# Editing a minibinder against an Enterobacter POTRA domain protein

The target is a POTRA domain-containing protein from Enterobacter, and the sequence here may be just one domain of it. Its site combines several helices, a short strand and neighbouring loops.

Target sequence: MKSRFKFLPLLLLLSFHAFAEEGINNLIKQQQNADLNTFKEQKVYRQDVYSSTERKVFRLNDLPQEENCFTIRSLVLENDFLQRKTDRAIKKEILGRCVGSIGVVKIAAALQDFYIDAGYITTRITIPTQNISSGTLKLDVSAGKIEKIIVDSNDINPLMLPFAKEDILNIRDIEQGLENLQQEPGVDVKINIEPGTKQGYSTIHINTNREKTGACGRAITTGV

Starting minibinder, 64 residues: SLYLKNGKVEGNYIKRNGKTYKILFLQIVPKSPDGKRALLYIEYFDEDGKYISDLYEVEIKEES

Predicted structure:
Amino acid sequence: MKSRFKFLPLLLLLSFHAFAEEGINNLIKQQQNADLNTFKEQKVYRQDVYSSTERKVFRLNDLPQEENCFTIRSLVLENDFLQRKTDRAIKKEILGRCVGSIGVVKIAAALQDFYIDAGYITTRITIPTQNISSGTLKLDVSAGKIEKIIVDSNDINPLMLPFAKEDILNIRDIEQGLENLQQEPGVDVKINIEPGTKQGYSTIHINTNREKTGACGRAITTGV
Amino acid sequence: SLYLKNGKVEGNYIKRNGKTYKILFLQIVPKSPDGKRALLYIEYFDEDGKYISDLYEVEIKEES
């Protein structure tokens, strides 16, 4: 084993702890970038796909007992736009708990589920750089927004859609838009949600297929 | 690269049991003081299009 520095061991230990905390925060930033990129190849969203989604449910009352934990006296959820539901869950299930690394991740995931269940499928709860030894846990709502809407047909007026640039993306608005567009006979409409160029942003692609013959192109009908 | 017991994470993909999945969201929190082990929260679609979220313990290896 080779010799270490001749510096004080205590200072080296403090440096190691700071390094580890900084490294994890860098990894968290890399996660956000990777998440944005993975939307690039998502298939056309449909209501039946999302209704069949299985999620591991992180229950707030199932937080594990951790050896390295801090009692949480306050939880700050920055940029929270579902405050009533999140405030109730925080007060009932989180405050007063001794929370470590596992608990922080589970709390973030559980609060994120409120957003996804409300249709905000590209909104995420992120864990900023912090020291929770003070008893305050800070989490951030990273709202998933619409960067732009790309339409492949001149017949579609983007102003008639129930969603627009800079809106927080809600899948129910996308479903409403798809439903409105599908009312035209002979038109097959697909909507894809792709990563935008800015972090936390998505681009909505609307693609239409029309029957070229001009006949009643109702090739896709349910129950007819 | 992040190493699982039966796979790893590279870029935007998780590889497990001979299959590769695209990652929708990835969050990493330290588990050991040396920063070499962490908890990994992953969201992805499986091969059937099902939305999967789960928690994994990973080993972090730095390649530089």

All structures and binding effects here are computed predictions, not experimental measurements. Each variant is made from, and compared with, the best design so far, called the template.

## 1. What does F25→N do?

Binder F25 rests against target R124. The edit is expected to reduce affinity and is dropped. The model cannot place this variant reliably; a small amide probably covers the arginine less well than a flat ring.

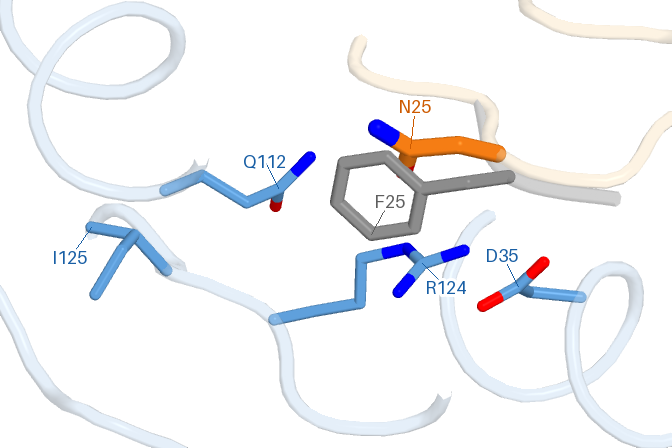
F25→N overlaid on the template's pose near target R124 and I125, with the old side chain gray, the new one orange and target residues blue. Only one of the repeated predictions is pictured each time, with dashes for its possible hydrogen bonds; a bond that most other predictions lack is treated as absent in the text.

## 2. How do F25→L and Y51→M fare?

Both edits remove aromatic rings: F25 meets target R124, and Y51 meets target T53 and R55. Predicted binding is weaker, so the template stays. No dependable pose emerges, but hydrophobic character alone may be insufficient at one or both positions.

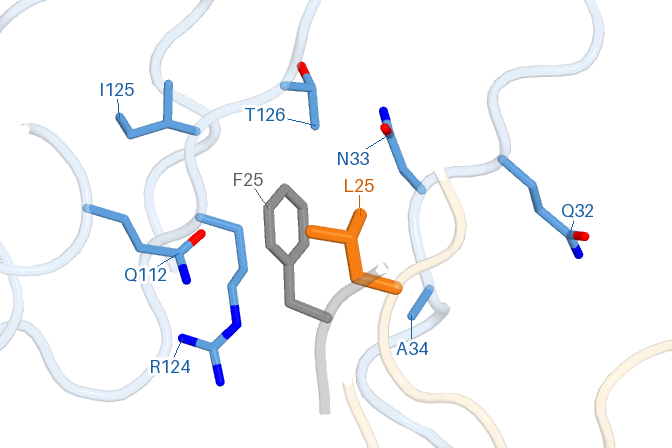
F25→L near target Q112, R124 and T126.

## 3. What comes of L26→F and I28→L?

Binder L26 has no steady partner, while binder I28 makes a backbone hydrogen bond to target Q31. Predicted binding is about the same, and neither edit is kept. In a shifted pose, F26 meets target Q31 and A34, but position 28 loses its bond. Gain and loss may cancel.

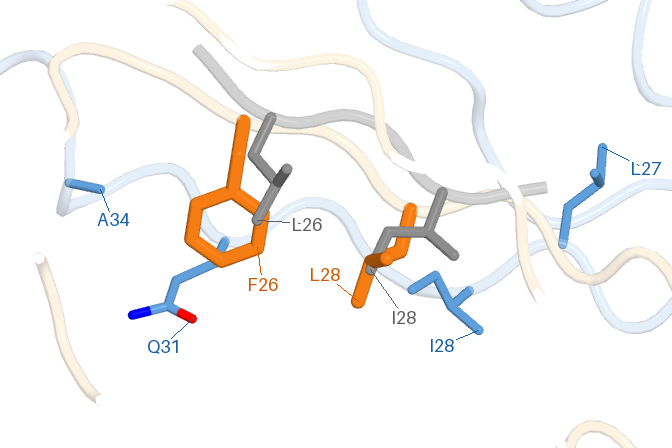
L26→F and I28→L near target L27, I28, Q31 and A34.

## 4. What happens with Q27→N and S53→R?

Binder Q27 lies against target I127, and binder S53 hydrogen-bonds to the backbone of target K56. This variant is predicted to bind better and becomes the template.

N27 adds hydrogen bonds to the backbone of target I125 and I127, while R53 lies along target F58 and forms a salt bridge with D113. The binder shifts, bringing its F25 to target T126 and its V29 to target I127, though its Y41 leaves target A109. A shorter amide may fit the target strand, and arginine reaches an acid that serine did not, but neither edit can be credited alone.

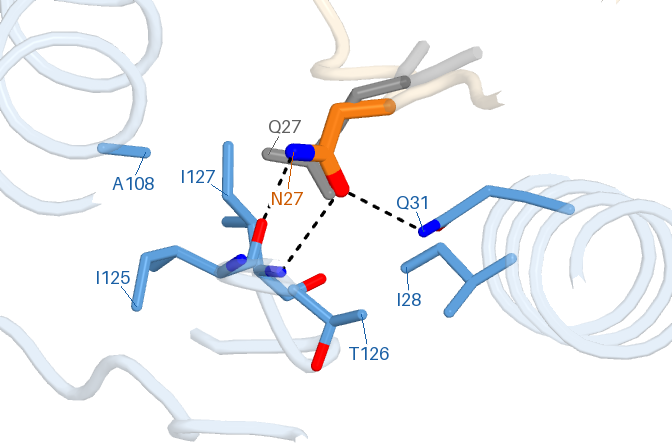
Q27→N beside target I125, T126 and I127.

## 5. What about L26→T and L39→T?

In this template, L26 touches target Q31, and L39 touches target S101 and I102. The pair is predicted to impair binding greatly and is discarded. The binder's placement becomes uncertain, perhaps because short, polar threonine supplies too little hydrophobic surface at one or both sites.

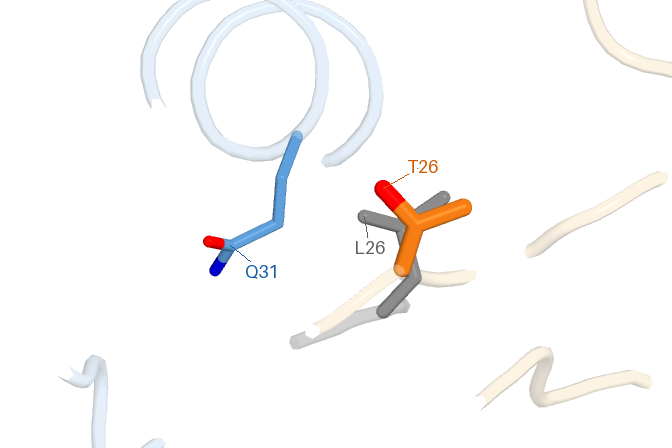
L26→T overlaid on the template's pose beside target Q31.

## 6. How do L26→A, N27→Q and G49→N act together?

Binder L26 contacts target Q31, binder N27 bonds to the backbone of target I125 and I127, and binder G49 has no steady partner. The variant is predicted to bind worse and is set aside.

Q27 keeps those bonds, A26 only grazes the target, and N49 stays unengaged. As the pose shifts, binder V29 leaves target I127 and binder E43 loses its hydrogen bond to target Q112. These indirect losses may account for the result.

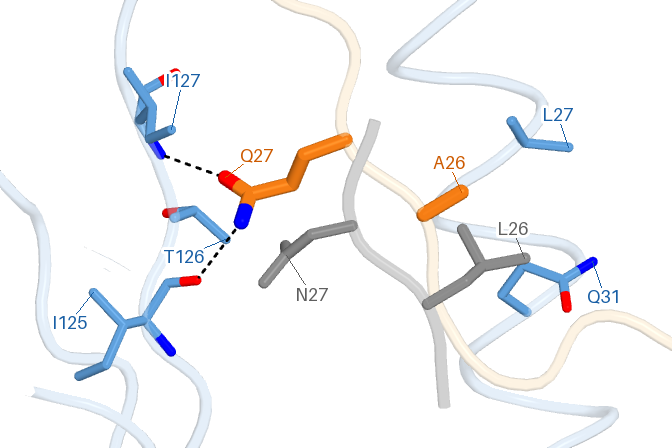
N27→Q and L26→A near target Q31, I125 and I127.

## 7. What is the effect of E43→L?

Binder E43 hydrogen-bonds to target Q112 and forms a salt bridge with target R124. This single edit is expected to reduce affinity sharply, so glutamate stays. The model finds no convincing pose, probably because leucine can neither accept a side-chain hydrogen bond nor balance the arginine's charge.

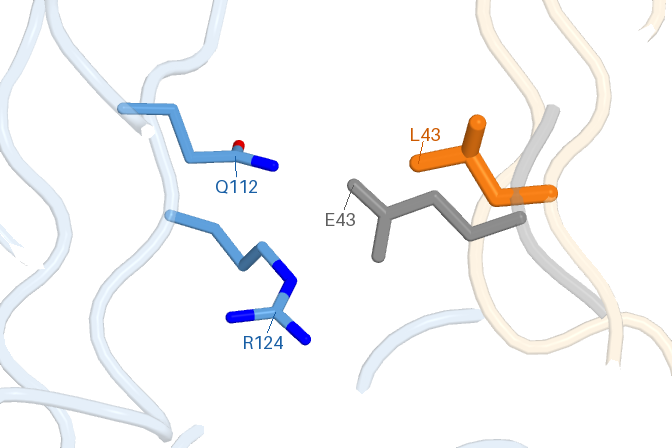
E43→L overlaid on the template's pose beside target Q112 and R124.

## 8. What does K31→S do?

K31, in a binder loop, only brushes target S101. Predicted binding is stronger, and S31 enters the template. Serine's contact is just as faint, but the pose shifts and binder Y41 regains target A109. Removing a long, charged side chain may let the binder settle, although the local contacts do not explain the gain.

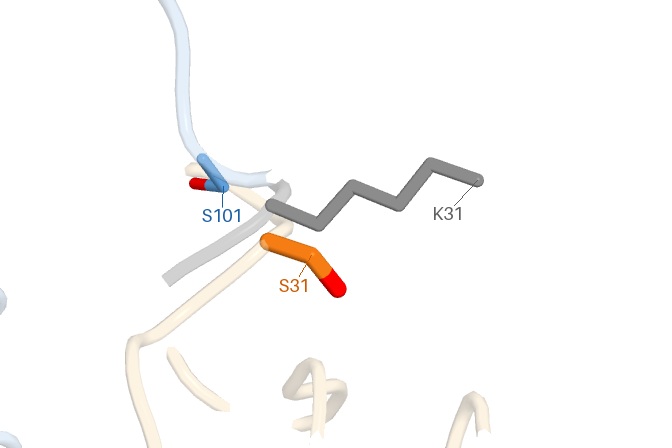
K31→S beside target S101.

## 9. How do N27→E and R53→H fare?

Binder N27 bonds to the backbone of target I125. Binder R53 contacts target R55, K56 and F58 and pairs with D113. By the model, the variant is far less likely to bind, and the template holds.

No reliable complex is predicted. Glutamate cannot donate hydrogen bonds as an amide does, and histidine is shorter than arginine and mostly neutral, so either could be responsible.

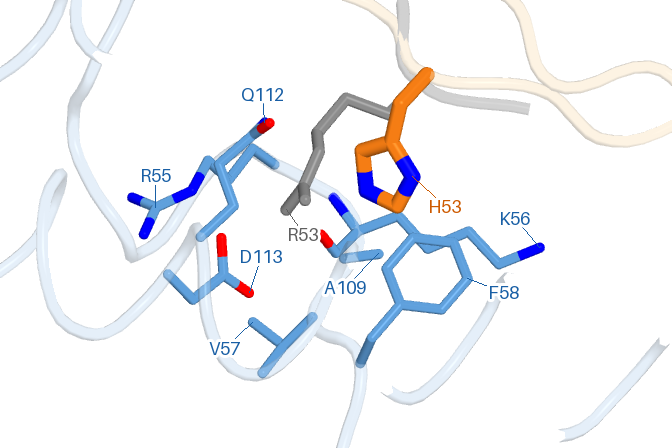
R53→H overlaid on the template's pose near target K56, F58 and D113.

## 10. What follows from L39→I, I42→V and S64→N?

Binder L39 sits against target S101 and I102, whereas the other two positions make no lasting contact. The edits are expected to enhance affinity, and all are carried forward.

In a shifted pose, I39 also reaches target V105, while V42 and N64 remain unengaged and binder K22 loses a salt bridge to target E41. Isoleucine's branching may suit this helical patch, though its contribution is not isolated.

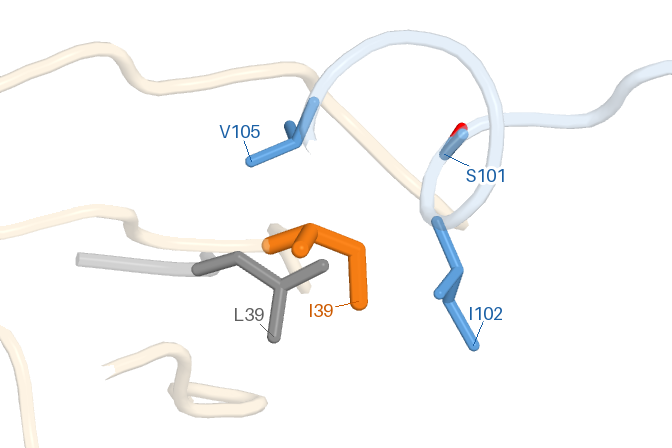
L39→I beside target S101, I102 and V105.

## 11. What happens with G35→V and I39→L?

Binder G35, in a loop, skims target A20, and binder I39 meets target S101, I102 and V105. Predicted binding is much weaker, so neither edit stays.

L39 lacks the contact with target V105, V35 finds no partner, and a shift takes binder P30 off target I24. This fits a preference for isoleucine at 39, but replacing a flexible glycine may also strain the loop.

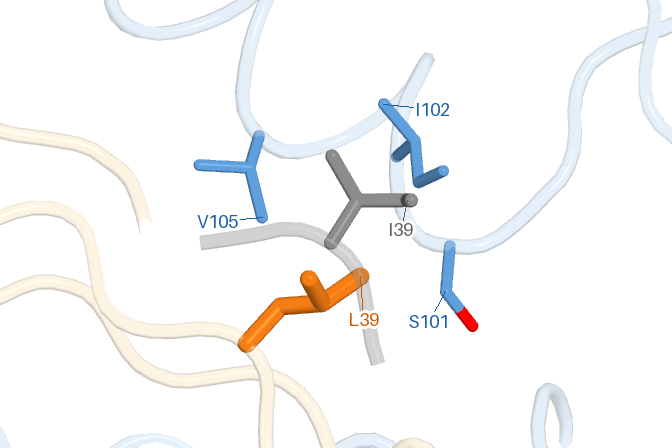
I39→L beside target S101, I102 and V105.

## 12. What about V9→I, N27→Q and P30→W?

Binder V9 has no steady partner, and binder N27 bonds to the target strand. Binder P30 touches target I24 and makes a backbone hydrogen bond to target S101. The variant is predicted to bind far worse and is dropped.

Its pose is unresolved. Bulky tryptophan may not fit proline's place, though Q27 also appeared in variant 6 and may share the blame.

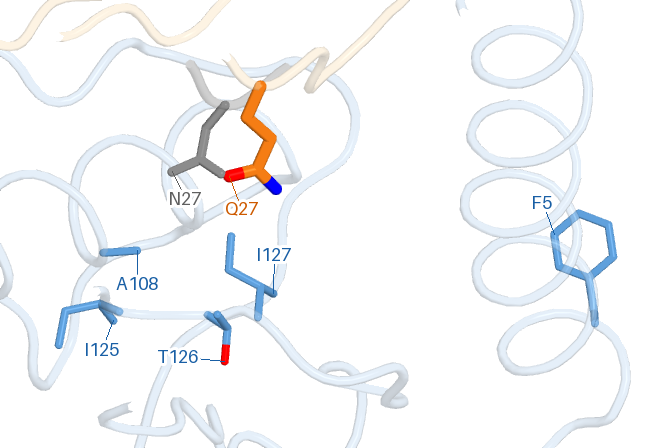
N27→Q near target I125, T126 and I127.

## 13. What comes of N12→D, D34→L and F45→K?

Binder N12 lightly touches target Q30, A34 and D35, binder D34 has no regular contact, and binder F45 rests on target V49. Together the edits are predicted to impair binding severely, leaving the template unchanged.

D12 hydrogen-bonds to target N37, but L34 and K45 find no partners, and the shifted binder loses contacts including L2 with target L27 and Y51 with target Y50. Trading a hydrophobic ring for a charge beside valine is one plausible cause.

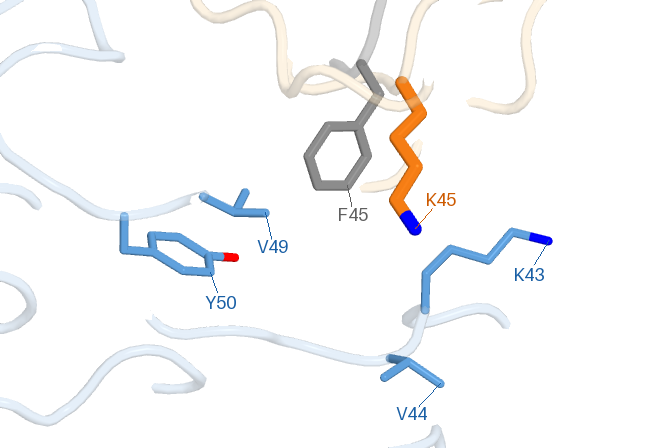
F45→K near target V44, V49 and Y50.

## 14. How do E10→L, Y41→F and L55→W act together?

Binder Y41 and L55 both lie against target F58 and V105, also reaching A109 and K106 respectively. Binder E10 makes no steady contact. Affinity is expected to fall steeply, and none of the edits is kept.

The model settles on no clear pose. Tryptophan may crowd the shared patch, but the missing tyrosine hydroxyl or the loss of binder E10 could also matter.

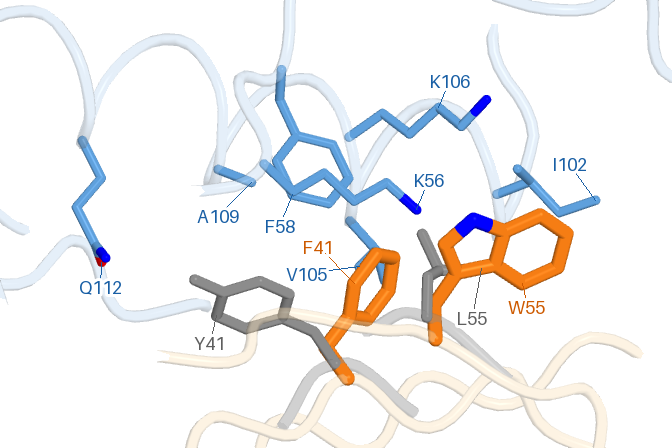
Y41→F and L55→W overlaid on the template's pose near target F58, V105, K106 and A109.

## 15. What is the effect of R53→Y?

Binder R53 pairs with target D113, touches target F58 and bonds to the target backbone at K56 and A109, although it sits near the like charge of target R55. Tyrosine is predicted to bind worse, so arginine stays.

Y53 keeps the contact with target F58 and bonds to the backbone of target R55, K56 and V57, but the salt bridge to D113 is gone. That charge pair seems worth more than the added loop contacts.

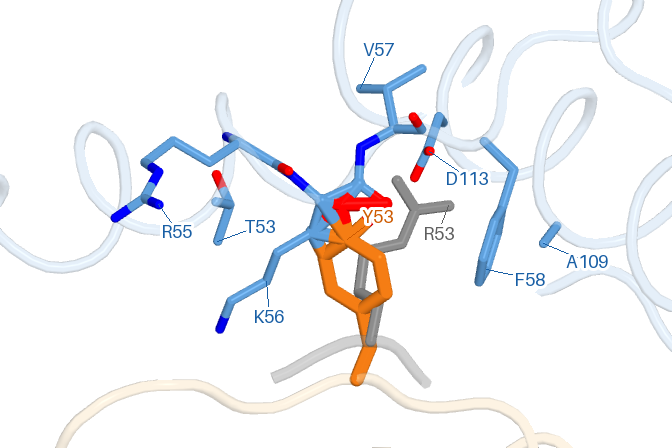
R53→Y among target R55, K56, V57, F58 and D113.

## 16. What does L55→I do?

Binder L55 nestles against target F58, V105 and K106. Predicted binding is essentially unchanged, and the template keeps leucine. I55 meets the same residues, suggesting that this patch accepts either branching pattern.

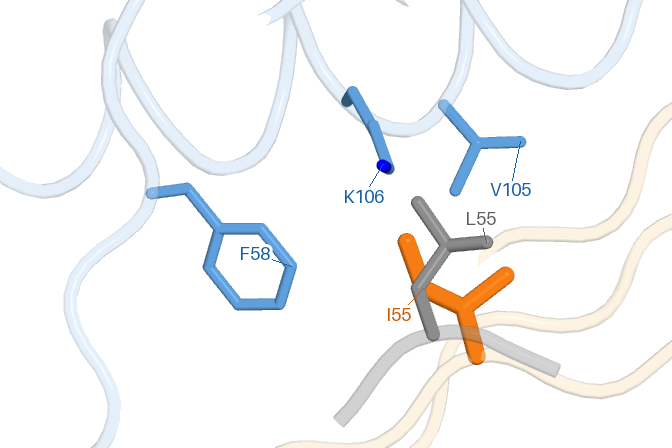
L55→I beside target F58, V105 and K106.

## 17. How do L26→A, S31→A and I60→V fare?

Binder L26 touches target Q31, binder S31 grazes target S101, and binder I60 meets target I24. The variant is about as likely to bind, by the model, and is not adopted.

The pose shifts, with A26 and V60 losing contact while A31 still grazes target S101. The lost contacts appear to contribute little, unless the edits offset one another.

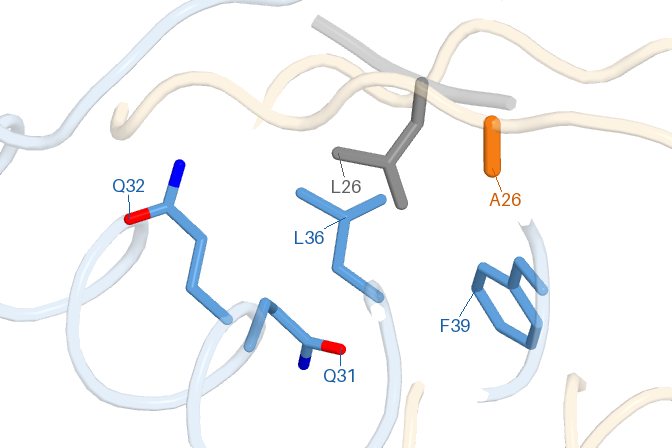
L26→A near target Q31, Q32, L36 and F39.

## Which design comes out best?

Variant 10 is the best overall and is predicted to bind far better than the start. It carries Q27→N, K31→S, L39→I, I42→V, S53→R and S64→N.

Final sequence: SLYLKNGKVEGNYIKRNGKTYKILFLNIVPSSPDGKRAILYVEYFDEDGKYIRDLYEVEIKEEN

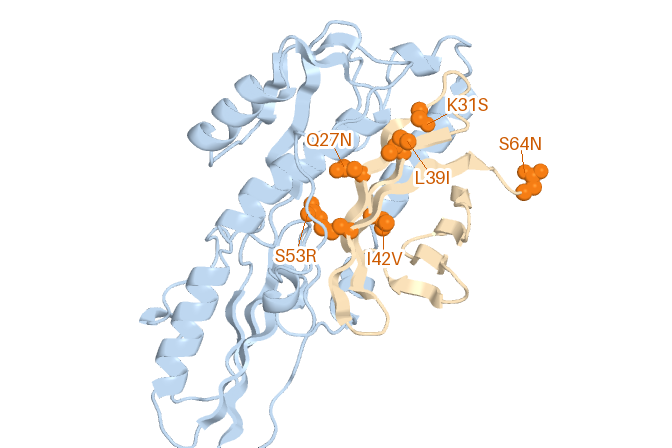
The final complex, with the target pale blue, the binder pale orange and side chains that differ from the start as orange spheres.

## What does this target want from a binder?

The predictions favor two charge pairs, each supported by a single edit: binder E43 with target R124, and binder R53 with target D113. They also favor phenylalanine at binder position 25, against target R124, and serine over lysine at binder position 31.

Combined edits suggest, less firmly, a short amide at binder position 27 for the backbone of target I125 and I127, and isoleucine at 39 against target I102 and V105. Binder Y41 and L55 cover target F58 and V105, with isoleucine about equally suitable at 55.

The predictions argue against making E43 hydrophobic, replacing R53 with tyrosine, or making F25 small and polar. Extra bulk at binder positions 30, 35 or 55 and lysine at 45 also look risky, though each was tried only alongside other edits.